# Editing a nanobody against a DjlA N-terminal domain-containing protein

The target is a co-chaperone DjlA N-terminal domain-containing protein from Myxococcota.

Target sequence: MVASPATMMDDTLRRQVCRLIAGLVVSDDDLDEHEDAFIERLLTRFQIPSTDRDTIFPIVDRSEAAEAMQALPETIQLEAFDLLIEAAAADGKIAPEEREFLATVAAVVRVDSQALEARLEAAIARR

Starting nanobody, numbered sequentially along the chain: QVQLVESGGGLVQAGGSLRLSCAASGSISSFSAMGWYRQAPGKQRELVAAITYFGITDYADSVKGRFTISRDNAKNTVYLQMNSLKPGDTAVYYCNLEQLKGREFYDYWGQGTQVTVSS

Structure prediction before any mutation:
Amino acid sequence: MVASPATMMDDTLRRQVCRLIAGLVVSDDDLDEHEDAFIERLLTRFQIPSTDRDTIFPIVDRSEAAEAMQALPETIQLEAFDLLIEAAAADGKIAPEEREFLATVAAVVRVDSQALEARLEAAIARR
Amino acid sequence: QVQLVESGGGLVQAGGSLRLSCAASGSISSFSAMGWYRQAPGKQRELVAAITYFGITDYADSVKGRFTISRDNAKNTVYLQMNSLKPGDTAVYYCNLEQLKGREFYDYWGQGTQVTVSS
Repeated sequence: MVASPATMMDDTLRRQVCRLIAGLVVSDDDLDEHEDAFIERLLTRFQIPSTDRDTIFPIVDRSEAAEAMQALPETIQLEAFDLLIEAAAADGKIAPEEREFLATVAAVVRVDSQALEARLEAAIARR
Repeated sequence: QVQLVESGGGLVQAGGSLRLSCAASGSISSFSAMGWYRQAPGKQRELVAAITYFGITDYADSVKGRFTISRDNAKNTVYLQMNSLKPGDTAVYYCNLEQLKGREFYDYWGQGTQVTVSS
């Protein structure tokens, strides 16, 4: 078995992760002011120029969440999952749609429902 | 509730090397970035090098090829190997950790370690 190198994410992967994260936070491609601000903060950290913002659309639909997560390298999956958990916990509440999204991607990274709840509770406590 | 402890600073002759270390402890999420900034007297704090999210590295142009950043994720420790040091590298070097809490990014800073490069 050849271990994947712990390397810089290439440009395509960065955009794919951003599309996945946006899928949790945004209900559709018409972002409100707060969703837009969070997406901009992610683009900055992922080194995606503002001129390339359109490349993250359409965002990952909830019905596609498992497939989208599975398509990422395993090390990227784990870090993307951590990001999803932190972002979902922002309000101290998890909307049913967000919970369904998270449960779907948690299965990909082999986190059962009890472990998912524990992670969400911990993230809410860090607020 | 994040604490950053820098070490490895000191006085060195031009052309010499130093290795800075910064250990982070406390409430650290797995989604974080660590790096080094520096500030010389009368100047603004500037980025030196960072390992950001998903292992993306960023270097100031003035240190590319001379400085190398690395991170031990298991120890939450970041290192800066500084080679071919110049008097212009003289500054207080600050460790930084940025992490996502909710949908906002928060920065944490060490107290700084002095690096002095003599001509």

All structures and outcomes here are computed predictions, and none has been measured.

## S to F at position 27, F to L at position 54

This variant is predicted to be severely damaging relative to the starting design, the initial reference. Binder S27 only grazes target R126, whereas F54 in CDR2 fills a largely hydrophobic pocket of target M9, V17, F46, I76, E79 and A80. Leucine may be too small for it, but the variant has no reliable pose to inspect.

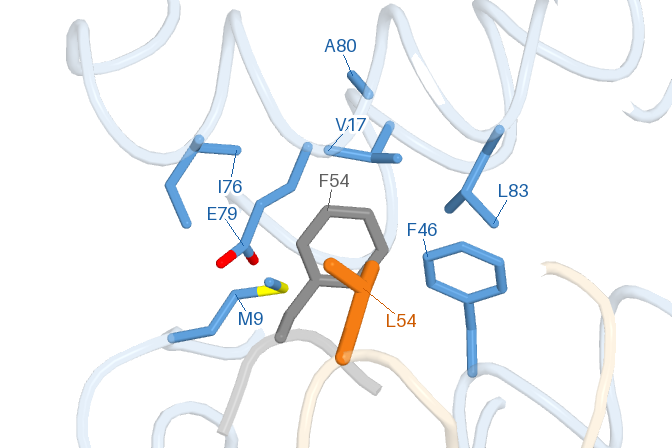
F to L at position 54 near target M9, F46 and I76, with the old side chain gray, the new one orange and target residues blue. In every panel, a dashed line is a polar contact in that particular model; the text follows the consensus of the predictions, so the two can differ.

## T to R at position 52, F to L at position 105

The pair is predicted to be very damaging. Binder T52 has no consistent contact, while F105 in CDR3 lies against target R41 and R45. The variant cannot be placed confidently, perhaps because leucine lacks a flat face for those arginines, or because binder R52 adds bulk and charge.

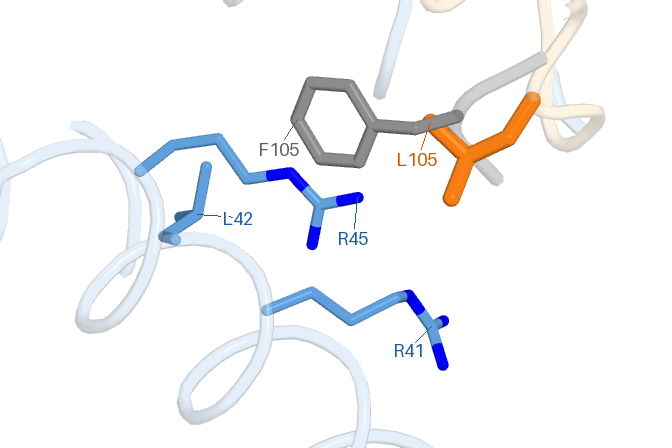
F to L at position 105, overlaid on the reference pose beside target R41, L42 and R45.

## F to I at position 31, E to Q at position 104

These edits are predicted to be strongly damaging. Binder F31 in CDR1 nestles against target F46, E79 and L83, and binder E104 forms a salt bridge with target R41. Losing either the ring or the charge could explain why no dependable pose emerges.

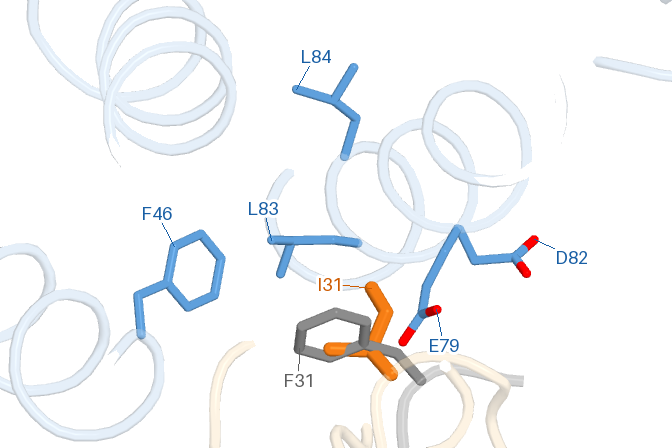
F to I at position 31, overlaid on the reference pose beside target F46, E79 and L83.

## S to F at position 29, K to H at position 101

This combination is predicted to be damaging. Binder S29 brushes target E86, but F29 finds no steady partner. Binder K101 hydrogen-bonds to the backbone of target R126, whereas H101 rests against target E86. The pose shifts, and binder S30 and F54 lose touch with target D82 and A80 respectively, which may add to the cost.

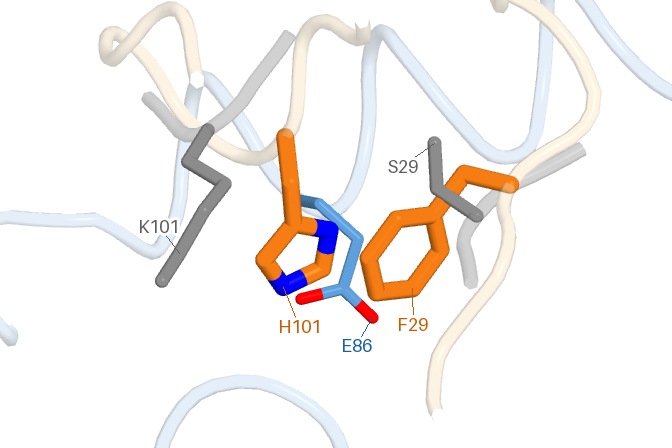
K to H at position 101 and S to F at position 29 near target E86, with the old binder overlaid on the new pose.

## Y to S at position 53, I to V at position 56

Together, these are predicted to be highly damaging. Binder Y53 leans on target R45, and binder I56 only skims target R14 and Q47. Removing the aromatic ring is a plausible cause, although the new pose is too uncertain to tell.

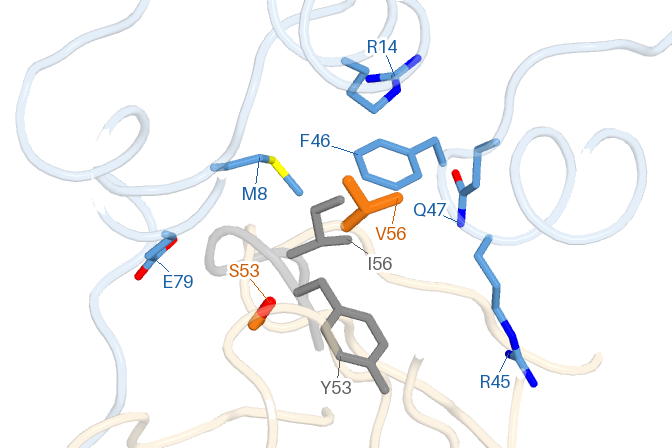
I to V at position 56 and Y to S at position 53 near target R14, R45 and Q47.

## F to L at position 54, G to R at position 102

The variant is predicted to be severely damaging. It shrinks the binder's pocket residue and enlarges G102, whose backbone hydrogen-bonds to target E86. No trustworthy pose results. Both variants with L54 fare badly, but neither isolates that edit.

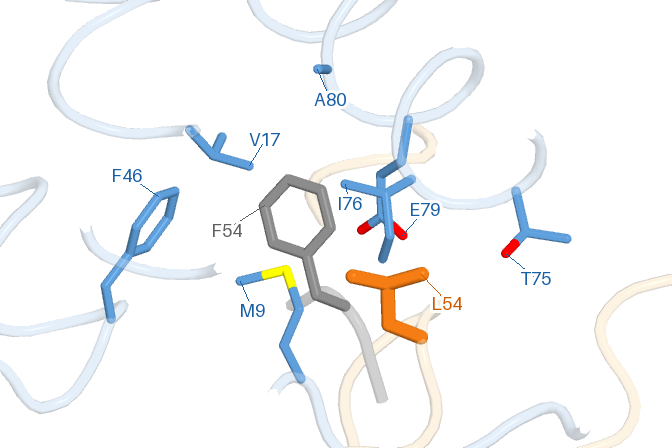
F to L at position 54, overlaid on the reference pose among target M9, V17, F46 and I76.

## S to L at position 29, F to W at position 105

These larger side chains are predicted to be very damaging. Leucine replaces a serine lightly touching target E86, and tryptophan may be too bulky for the site F105 occupies against target R41 and R45. Without a reliable pose, the cause stays open.

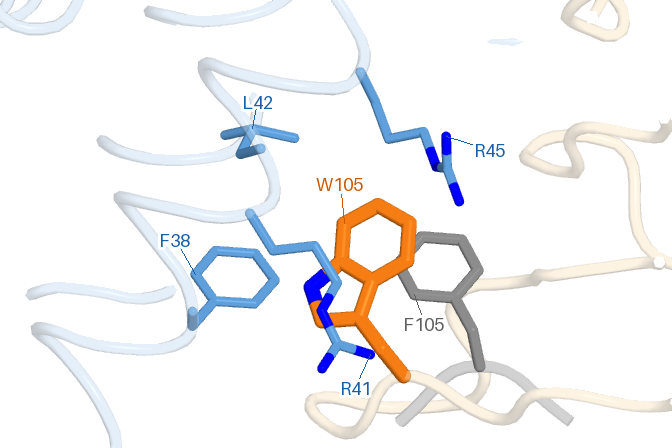
F to W at position 105 beside target F38, R41, L42 and R45.

## S to V at position 27, Y to I at position 53

This pairing is predicted to be strongly damaging. Binder S27 is peripheral, near target R126, while branched isoleucine may poorly imitate the ring of Y53 against target R45. The variant's placement is uncertain, and the starting design remains the reference.

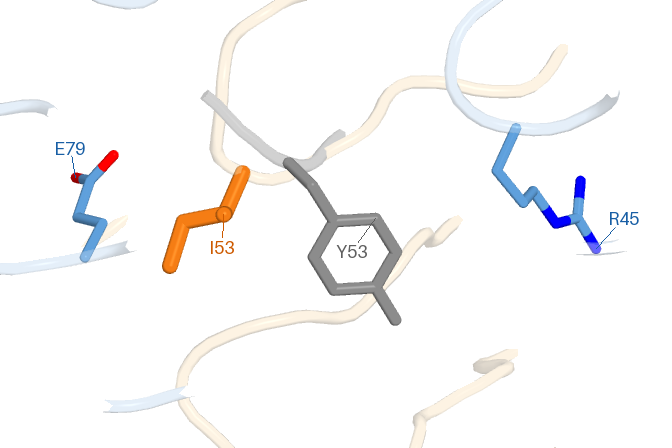
Y to I at position 53 near target R45 and E79.

## F to Y at position 54, K to T at position 101

The variant is predicted to be advantageous and becomes the reference. Binder Y54 leaves the hydrophobic pocket, lying along target L78, E79 and D82 and hydrogen-bonding to D82. Its hydroxyl probably suits this more polar site. Binder T101 touches target R126 without the former hydrogen bond.

As the pose shifts, binder F31 gains target P5, binder A33 gains target S4 and P5, and binder Y53 leaves target R45. Neither edit can be credited alone.

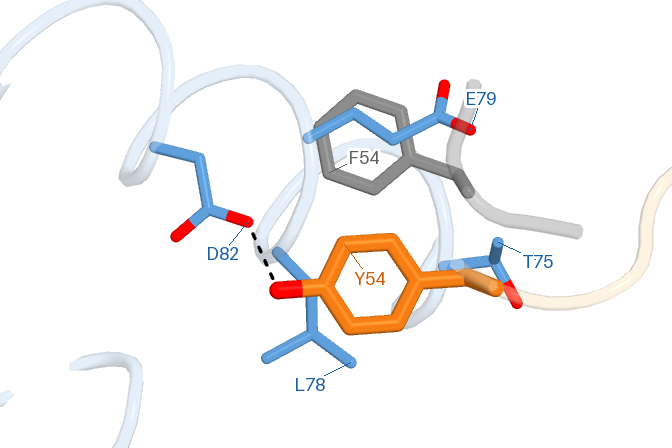
F to Y at position 54 near target L78, E79 and D82, with the old binder overlaid on the new pose.

## S to E at position 29, R to Y at position 103

Against the new reference, this is predicted to be highly damaging. Binder E29 gains a salt bridge to target R126 but loses contact with E86. Binder R103 reaches across target V25, F38, A87 and A90, hydrogen-bonds with R41 and A87, and pairs with target E98. Tyrosine keeps only target F38 and A90, suggesting that arginine's reach and charge outweigh the new bridge.

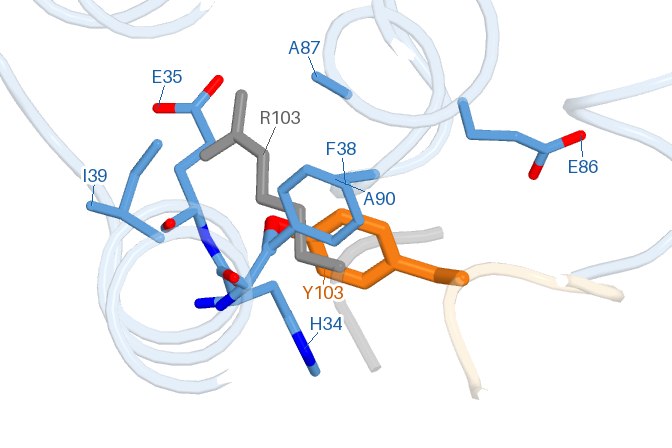
R to Y at position 103 near target F38, A87 and A90.

## S to K at position 30

This single edit is predicted to be advantageous and is carried forward. Like serine, binder K30 touches target D82. Its positive charge may complement that acid, but no salt bridge appears and the like-charged target R119 is close, so the contacts do not fully explain the gain.

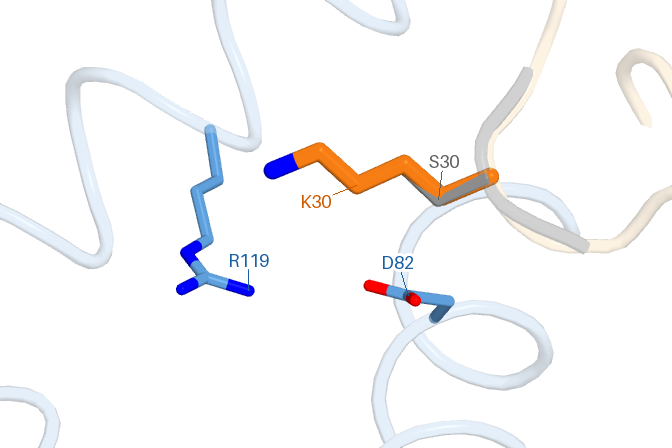
S to K at position 30 beside target D82 and R119.

## K to S at position 30, Y to F at position 54

Reverting both is predicted to be damaging. Binder S30 now scarcely reaches target D82, and binder F54 returns to the pocket, giving up the D82 hydrogen bond. The shifted pose restores binder Y53 against target R45 but loses contacts with target S4, P5 and E86. Since binder T101 remains, it seems insufficient to hold the newer pose.

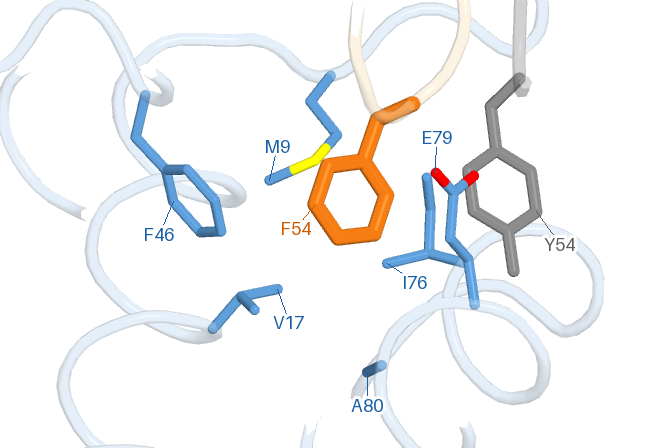
Y to F at position 54 among target M9, V17, F46 and I76, with the old binder overlaid on the new pose.

## S to N at position 32, R to K at position 103

These edits are predicted to be damaging. Either residue at binder position 32 merely grazes target P5. Binder K103 retains target F38, A90 and R41 but loses V25, A87 and the bridge to target E98, and binder G102 loses its bond to target E86. Positive charge alone apparently cannot replace arginine's longer, forked side chain.

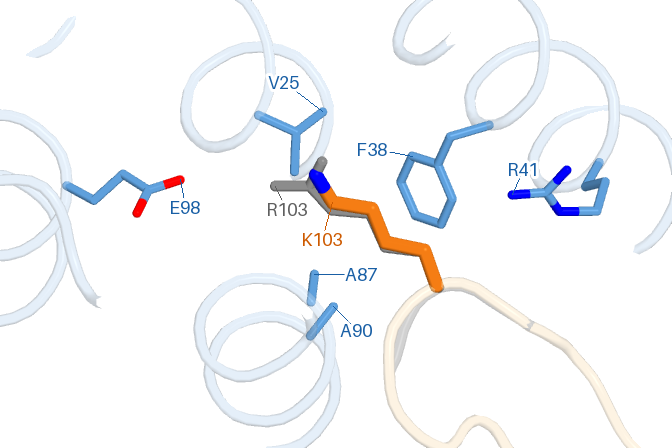
R to K at position 103 near target V25, F38, A87 and E98.

## G to Y at position 102

On its own, this edit is predicted to be severely damaging. Binder Y102 meets target A90 and hydrogen-bonds to the backbones of target R126 and R127. However, the backbone bond to target E86 disappears, as do the contacts of binder A50 with target M8 and binder T101 with target R126. The bulky ring may distort the loop.

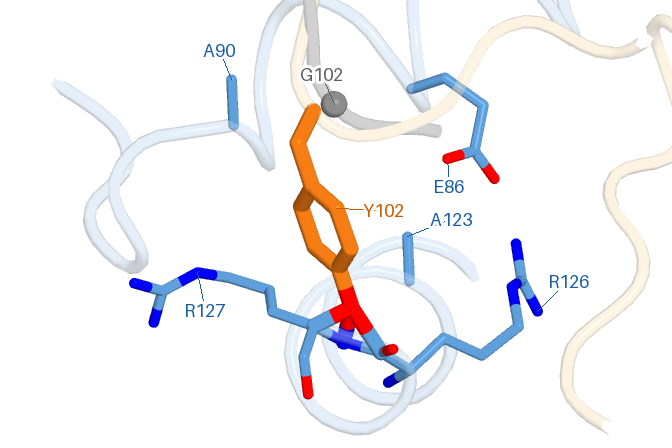
G to Y at position 102 near target E86, A90, R126 and R127.

## G to Q at position 102, D to G at position 107

The pair is predicted to be tolerated, with essentially no change, and is not kept. Binder Q102 trades the bond to target E86 for contact with R127, and binder G107 gives up a salt bridge to target R45. Contacts with target V25 and R126 also go, but a new backbone hydrogen bond from binder F105 to target R45 may compensate. Losing the E86 bond is therefore not always costly.

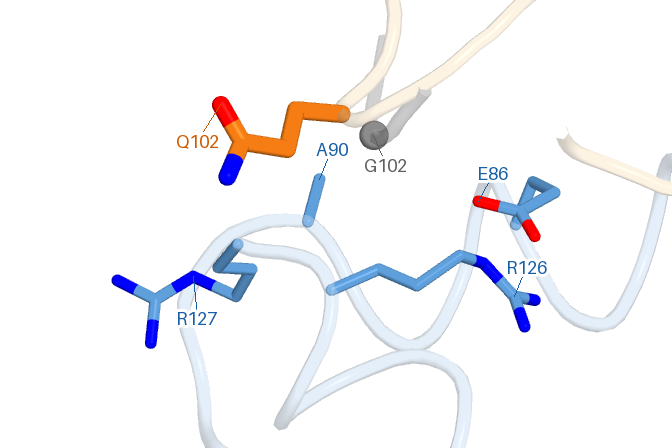
G to Q at position 102 near target E86 and R127.

## I to F at position 28, I to K at position 56

This variant is predicted to be advantageous, and both edits are kept. Where binder I28 only brushes target R126, F28 hydrogen-bonds to it through its backbone. Binder K56 stays against target T75, leaves M8 and forms a salt bridge with E79, suiting this acidic helix. These gains seem to outweigh losing the contact of binder A50 with target M8 and the bond from binder T52 to target E79, though each edit's share is unknown.

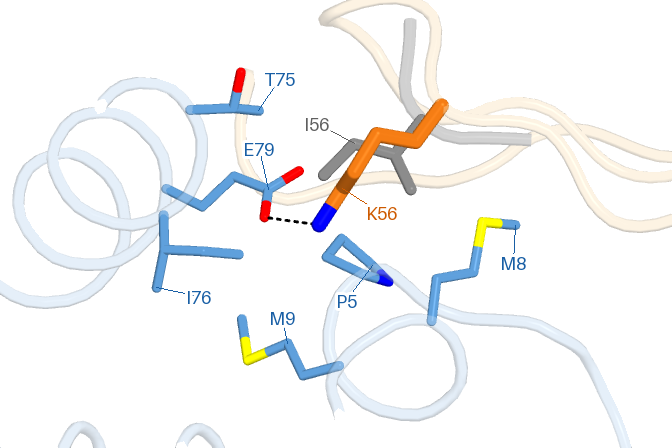
I to K at position 56 near target M8, T75 and E79.

## The resulting design

The best design carries I to F at position 28, S to K at position 30, F to Y at position 54, I to K at position 56 and K to T at position 101. Together they are predicted to be strongly advantageous over the start, with a confidently modelled interface.

Final sequence: QVQLVESGGGLVQAGGSLRLSCAASGSFSKFSAMGWYRQAPGKQRELVAAITYYGKTDYADSVKGRFTISRDNAKNTVYLQMNSLKPGDTAVYYCNLEQLTGREFYDYWGQGTQVTVSS

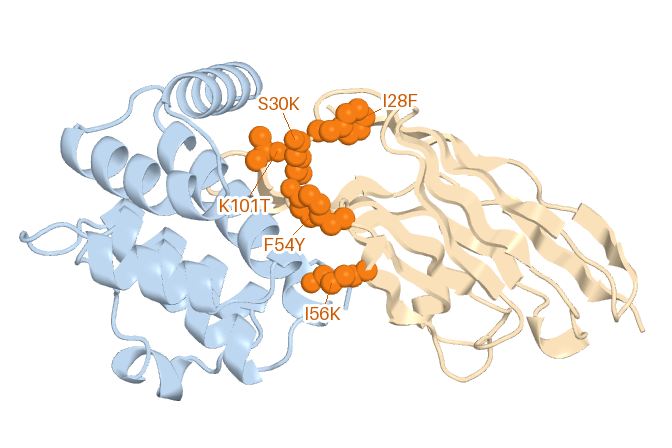
The final complex, with the target pale blue, the binder pale orange and side chains that differ from the start as orange spheres.

## What this target wants from a binder

The predictions favor hydrogen-bond donors and positive charges facing target E79 and D82, supplied by binder K30, Y54 and K56. They also favor aromatic F31 against target F46 and L83, and binder R103 reaching target E98. Around target R41 and R45, the preferred design offers F105 and the acidic binder residues E98, E104 and D107, although D107 can be lost alongside glutamine at position 102.

The predictions argue against tyrosine at binder position 102. With less certainty, because those edits come in pairs, they also discourage replacing R103 or F105, neutralizing E104, or removing the rings at positions 31, 53 and 54.